The target is a helix-hairpin-helix domain-containing protein from Acidobacteriota. Its site is a stretch of helix and connecting loop where hydrophobic side chains lie among charged ones, and the binder is an antibody Fv, numbered sequentially along each chain. Structures and outcomes alike are predictions, with no measured affinity behind them.

Target sequence: MPSENQIAISESAINVNNASLKELEKLPRVGEKIARRIIEHREKFGSFRRAEHLLLIDGISDANFREMKNFVRVE

Starting Fv: VH: EVKLVESGGDLVKPGGSLKLSCAASGFTFSDYLMSWVRQTPDKRLEWVATIFKSDSVTYYPDSVKGRFTISRDNAKNTLYLQMSSLKSEDTAMYYCARIDVSTGFAIEYWGQGTTVTVSS VL: DIELTQSPSSLTVTAGEKVTMSCKSSQSLLYTKSKRNVLTWYQQKPGQPPKLLIYWASTRESGVPDRFTGSGSGRDFTLTISSVQAEDLAVYYCQNSDFEVVTFGAGTKLELK

In the starting model, both VH and VL rest against the target's Phe45 and Leu56. VL also meets its Lys44 and Arg49, VH reaches its Glu52 and Asp62, and both contact its His53. This design is the first baseline, and each trial is compared with the best design so far.

The first trial is VH K53D + VL S34Y. VH Lys53 grazes the target from Leu55 to Asp58, while VL Ser34 lies against the target's Lys44 and hydrogen-bonds to its backbone. The result is a large predicted loss, with no reliable binding geometry. An aspartate near the target's Asp58 may be repelled, and tyrosine is bulky for the serine's place, but the two effects cannot be separated.

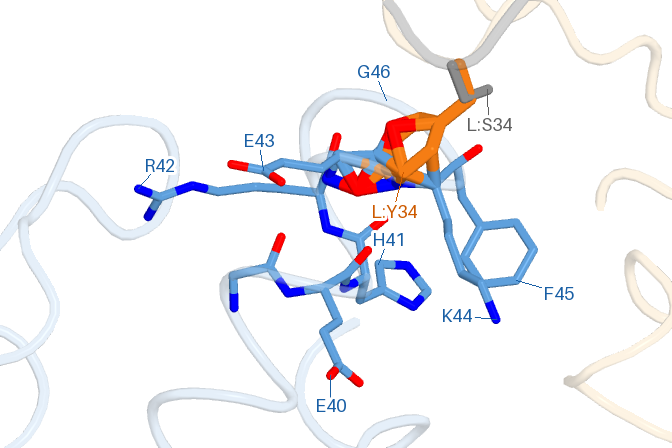
VL S34Y beside target residues Ile39 to Gly46, with the old side chain gray, the new one orange and the target blue. These views use one predicted model apiece and draw its polar contacts as dashes; the discussion ignores those that don't recur across predictions.

Next comes VH F52H, at a CDR-H2 phenylalanine that covers the target's His53, Leu55 and Leu56. The variant ranks far lower, and its placement on the target becomes uncertain. Histidine keeps a flat ring but is smaller and more polar, so it probably makes a poor partner for the leucines.

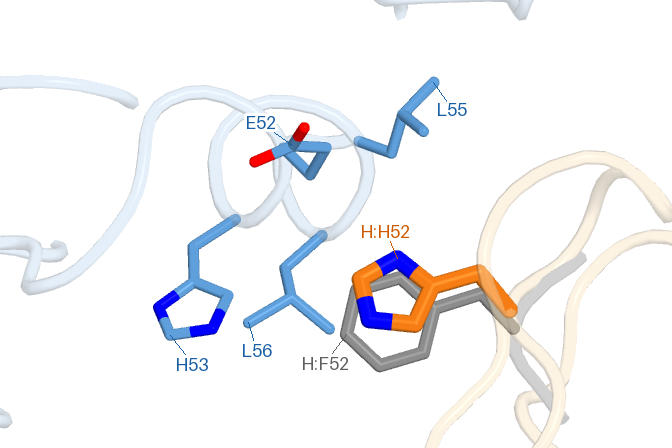
VH F52H with the target's Glu52, His53, Leu55 and Leu56.

VH K53Q changes only the lysine that skims the target's Leu55 to Asp58. The swap is predicted to destabilize the complex severely, leaving no dependable model of the contacts. So light a touch hardly explains this. Glutamine is shorter and neutral, which suggests that reach or positive charge matters near the target's Asp58.

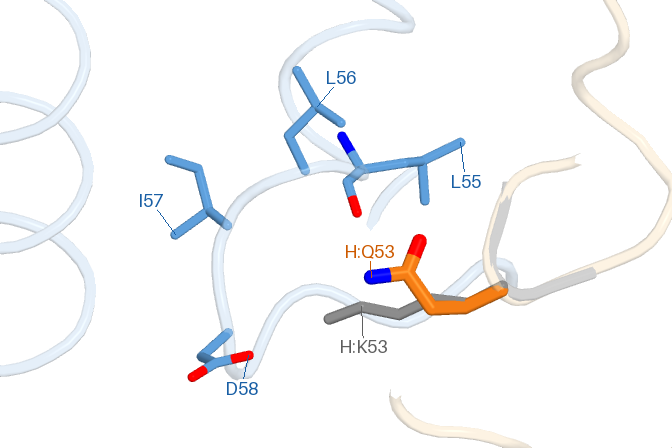
VH K53Q, laid onto the baseline's pose, with the target's Leu55 to Asp58.

The fourth trial combines VL S34D + R36K + F99W. Ser34 and Arg36 both contact the target's Lys44, and Phe99 lies on its His53 and Leu56. A large predicted loss follows, without a credible docked arrangement. Aspartate cannot donate the serine's hydrogen bond, and tryptophan may crowd the phenylalanine's space, though no one swap can be blamed.

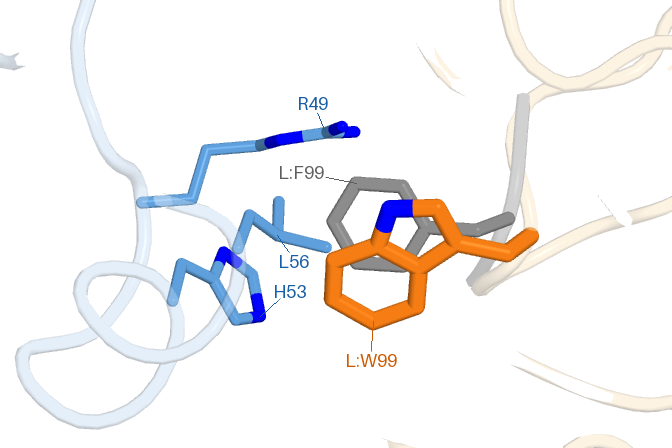
VL F99W, superimposed on the baseline's pose, with the target's Arg49, His53 and Leu56.

VH V57R replaces a valine that sits against the target's Glu52. This design ranks far below the baseline and finds no well-defined position. Although arginine might seem a natural partner for glutamate, the likely difficulty is fitting a long charged chain where a compact one sat.

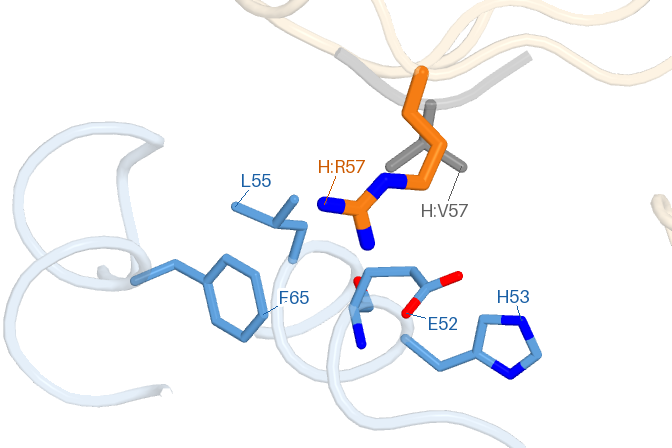
VH V57R, overlaid on the baseline's pose, with the target's Glu52, His53, Leu55 and Phe65.

In VH F105I + VL Y31I + VL S34Y, all three original residues border the same patch of target: Phe105 touches Phe45 and Leu56, Tyr31 touches Phe45, and Ser34 bonds to Lys44. The combination ranks lower. Ile105 keeps Phe45 but loses Leu56, Ile31 meets Lys44 and Phe45, and Tyr34 lies along Glu43 and Lys44 without the hydrogen bond. VL Phe99 also trades the target's His53 for His41 and Phe45, and VL Arg36 leaves Lys44. Thinner coverage of Leu56 and the shifted packing may account for the decline.

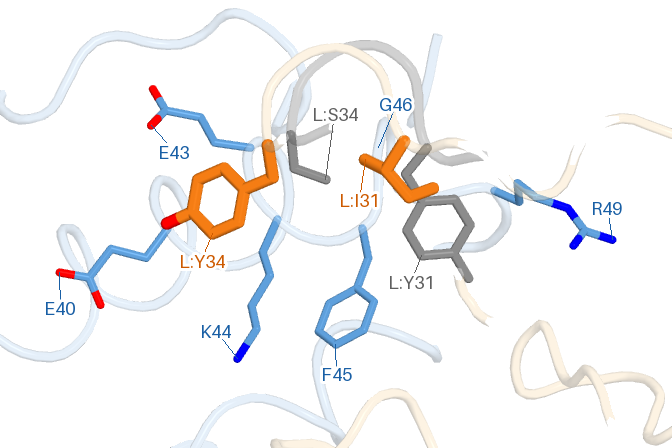
VL Y31I and S34Y with target residues including Glu43, Lys44 and Phe45.

VH Y59L + VL E100N alters two residues that hydrogen-bond to the target's His53; Glu100 also forms a salt bridge with its Arg49. The predicted loss is large, and no trustworthy complex emerges. Leucine has no hydroxyl and asparagine no charge, so the pair plausibly dismantles the polar network around that histidine.

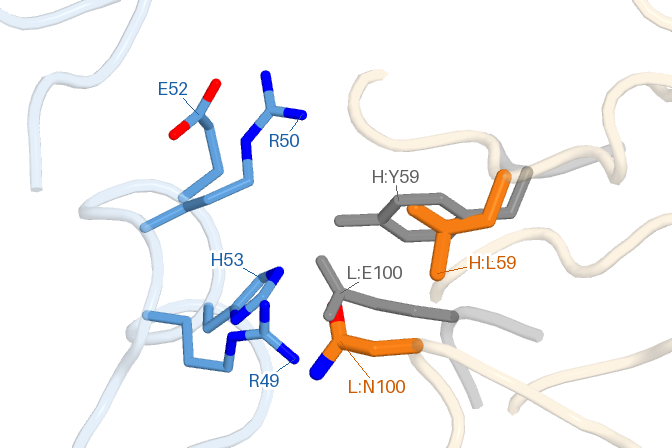
VL E100N and VH Y59L with the target's Arg49, Arg50, Glu52 and His53.

VL S34A + F99I removes the hydroxyl bonded to the target's Lys44 backbone and the ring lying on its His53 and Leu56. The ranking is essentially unchanged, so the baseline stays. Ala34 still touches Lys44, while Ile99 only brushes Arg49 and His53. VH Phe52 loses His53, and VL Glu100 gives up its salt bridge to Arg49 while gaining contact with Arg50. The serine's bond and the ring appear dispensable in this pairing, although the contacts do not show what compensates.

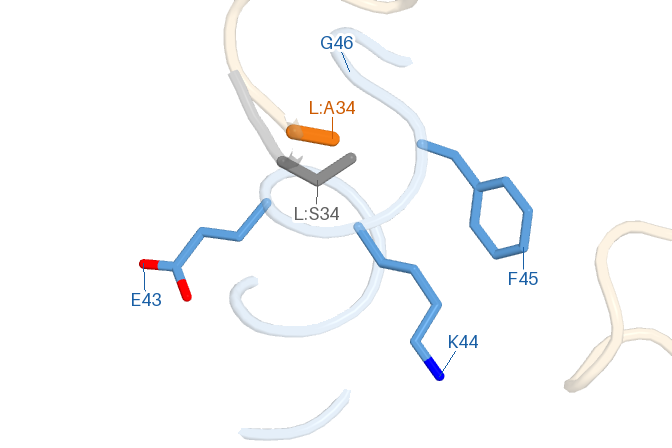
VL S34A with the target's Glu43 to Gly46.

The ninth trial is VH F52Q + VH K53P + VL Y31N. Phe52 covers the target's His53, Leu55 and Leu56, Lys53 lies at the edge of that patch, and Tyr31 rests on Phe45. The set is predicted to destabilize the complex greatly, and its contacts cannot be assigned. Amides are probably poor replacements for rings on this hydrophobic surface, and proline both removes a charge and constrains CDR-H2.

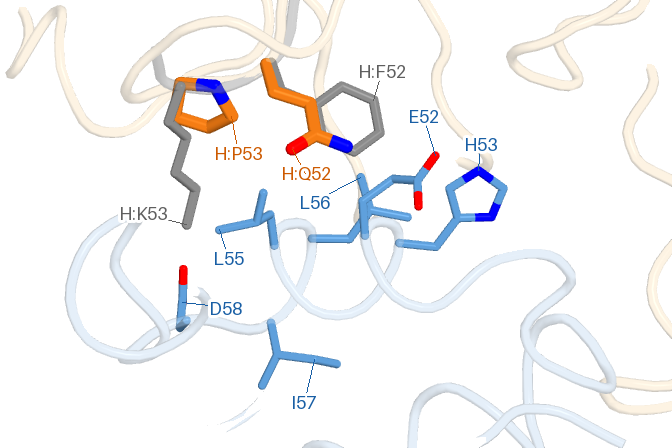
VH F52Q and K53P, placed on the baseline's pose, with target residues including His53, Leu55 and Leu56.

VH S54K + VL D98I changes a serine that hydrogen-bonds to the target's Asp62 and an aspartate paired with its Arg49. The variant ranks far lower, with no settled binding mode. Lysine may be too long to use the serine's partner, and isoleucine offers arginine no countercharge; either could be responsible.

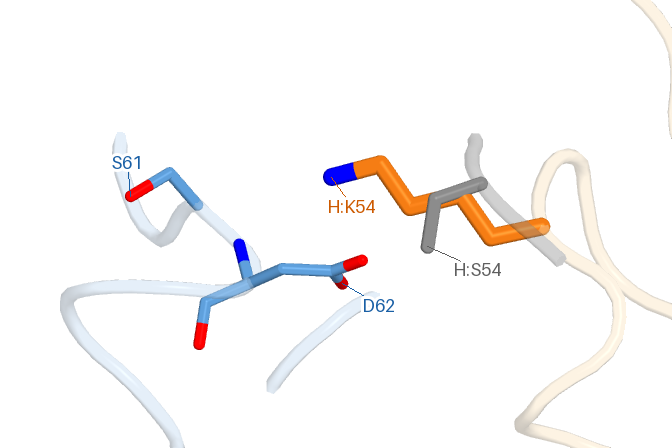
VH S54K with the target's Ser61 and Asp62.

With VH G104T + VL S34H, the swaps fall on a CDR-H3 glycine just within reach of the target's Phe45 and on the serine bonded to Lys44. Here the prediction is a large loss and an unresolved interface. Both add bulk near neighboring target residues, and threonine may also disfavor a loop shape that glycine allows.

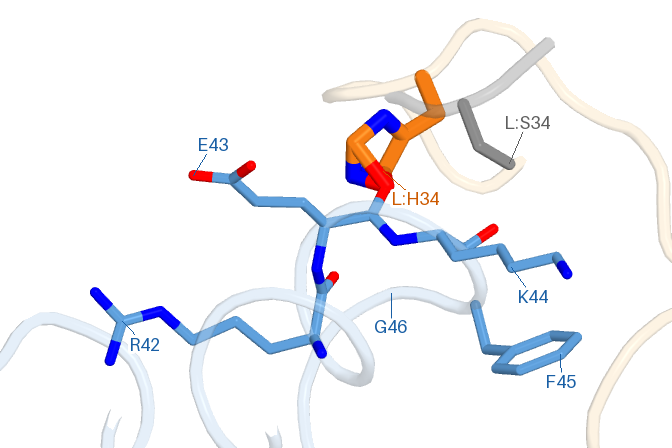
VL S34H with the target's Arg42 to Gly46.

VL E100T singles out the glutamate that pairs with the target's Arg49 and hydrogen-bonds to His53. It ranks far lower, and the Fv is no longer placed with confidence. Threonine is short and uncharged. Since the eighth trial lost that particular salt bridge without a net penalty, the need may be more broadly for reach and negative charge near Arg49, Arg50 and His53.

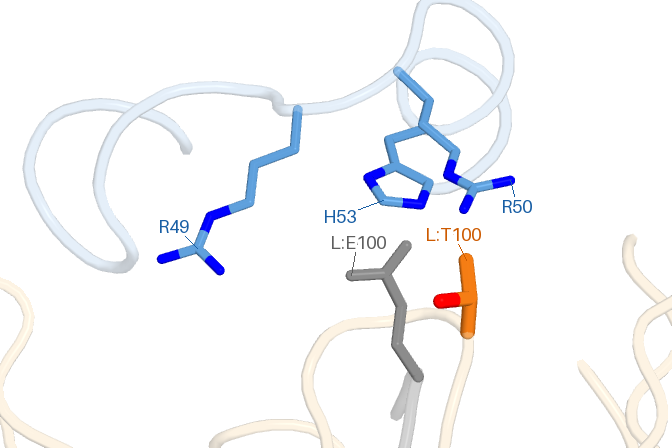
VL E100T with the target's Arg49, Arg50 and His53.

The thirteenth trial joins VH V101F + VL R36E + VL F99L. Val101 contacts the target's Phe45, Arg36 its Lys44, and Phe99 its His53 and Leu56. Together they bring a large predicted loss, with no convincing fit. Phenylalanine may overfill the valine's space, and glutamate may be unwelcome near the target's Glu43. The earlier tolerance of Ile99 makes Leu99 a less obvious suspect, but none is isolated.

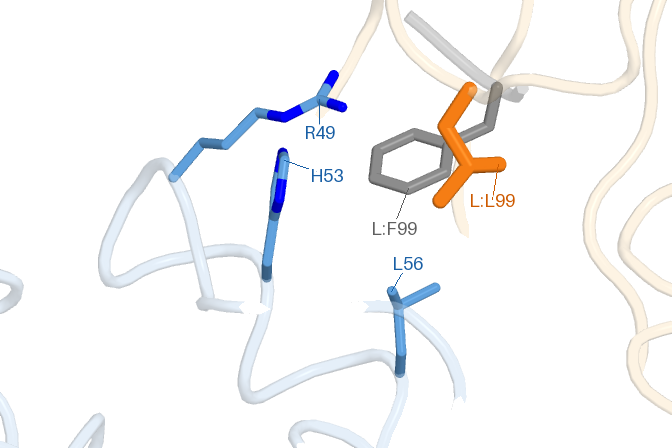
VL F99L with the target's Arg49, His53 and Leu56.

VL R36L replaces the CDR-L1 arginine lying against the target's Lys44. This gives a predicted gain and becomes the baseline. Leu36 keeps the contact, probably suiting the lysine's hydrocarbon stem without setting one positive charge beside another. Across the interface, VH Lys53 now meets the target's Leu55 and hydrogen-bonds to the backbones of Leu55 and Ile57, so a small change in seating may contribute.

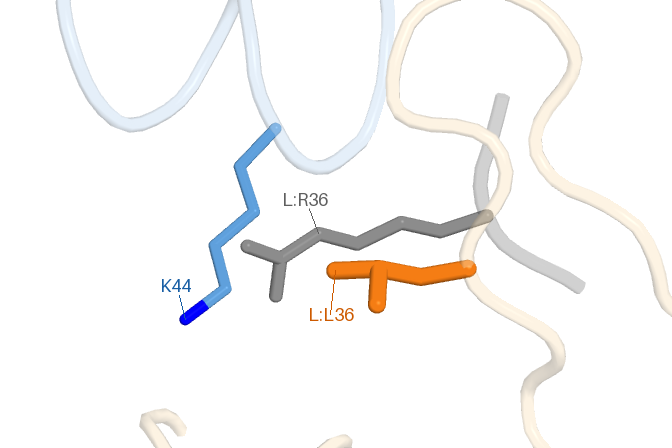
VL R36L with the target's Lys44.

On that background comes VH V101I + VL V38R. Val101 touches the target's Phe45, whereas Val38 has no consistent target contact. The pair ranks higher, and both swaps are carried forward. Ile101 reaches Leu56 as well as Phe45, while Arg38 remains without a steady partner. VH Tyr59 gains a hydrogen bond to Glu52 and VH Ser56 bonds to Asp62, but VH Lys53 loses its new contacts. The extra carbon at VH 101 may fill space without the crowding expected of phenylalanine, though the credit cannot be divided.

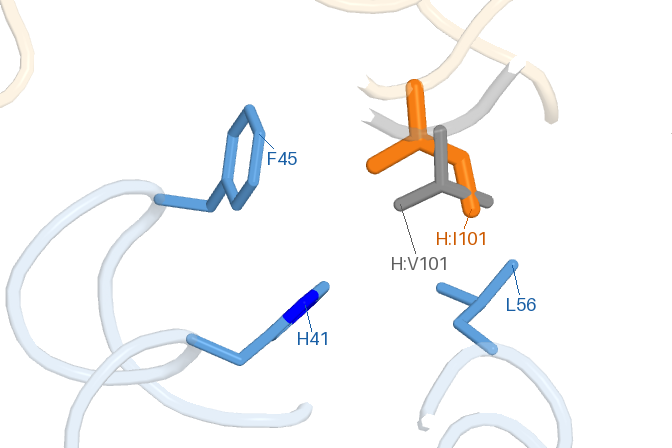
VH V101I with the target's His41, Phe45 and Leu56.

The sixteenth trial adds VH K53R + VH D55N + VL Y31I. In the baseline, Lys53 only grazes the target's Leu56, Asp55 makes no lasting contact, and Tyr31 lies on Lys44 and Phe45. These swaps are predicted to stabilize the complex, and all are kept. Arg53 hydrogen-bonds to the Leu55 backbone, Asn55 stays free, and Ile31 preserves the tyrosine's contacts. VL Arg38 now bonds to the Phe45 backbone, albeit close to the like-charged Arg49, and VL Trp56 leaves Lys44. The backbone bonds and reduced negative charge in CDR-H2 may help. Because Y31I also appeared in a lower-ranking set, its own contribution is uncertain.

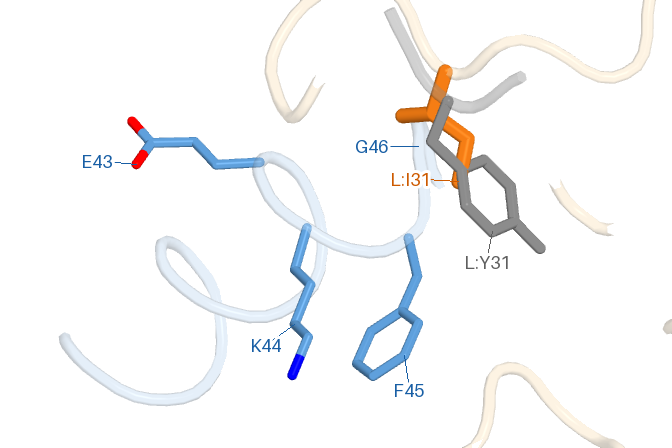
VL Y31I with the target's Glu43 to Gly46.

This design is the best overall, carrying VH K53R + D55N + V101I and VL Y31I + R36L + V38R. It ranks far higher than the start, and its predicted interface is confident.

Final Fv: VH: EVKLVESGGDLVKPGGSLKLSCAASGFTFSDYLMSWVRQTPDKRLEWVATIFRSNSVTYYPDSVKGRFTISRDNAKNTLYLQMSSLKSEDTAMYYCARIDISTGFAIEYWGQGTTVTVSS VL: DIELTQSPSSLTVTAGEKVTMSCKSSQSLLITKSKLNRLTWYQQKPGQPPKLLIYWASTRESGVPDRFTGSGSGRDFTLTISSVQAEDLAVYYCQNSDFEVVTFGAGTKLELK

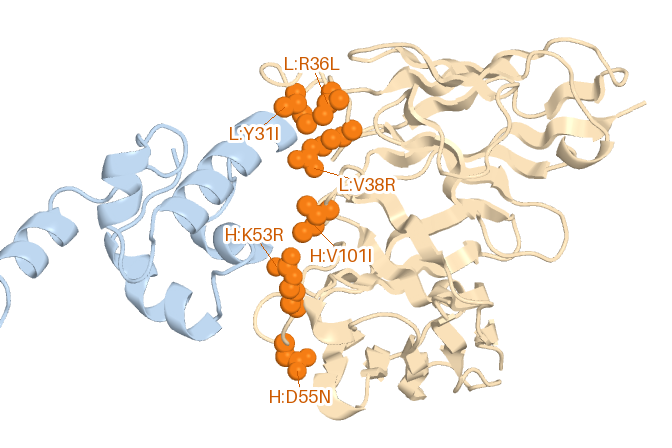
The final complex, with the target pale blue, the binder pale orange and the side chains that differ from the start as orange spheres.

For this target, the predictions favor hydrophobic cover over Phe45, Leu55 and Leu56, supplied by phenylalanines at VH 52 and 105 and supported by VH Leu33, VH Ile101 and VL Ile31. Beside the target's Lys44, they favor leucine over arginine at VL 36 and a small residue at VL 34. Around this core, they favor acids at VL 98 and 100 facing the target's Arg49 and Arg50, VH Tyr59 bonding to Glu52 and His53, serines at VH 54 and 56 for Asp62, and a long basic side chain at VH 53 near the Leu55 backbone.

The clearest things to avoid, each tested alone, are histidine at VH 52, glutamine at VH 53, arginine at VH 57 and threonine at VL 100. Bulk at VL 34 and large increases in size at VH 101 or 104 are also suspect, though tried only in combination. A nearby opposite charge on the target is not enough to justify a swap: the modelled complex appears to reward it only where the side chain also fits.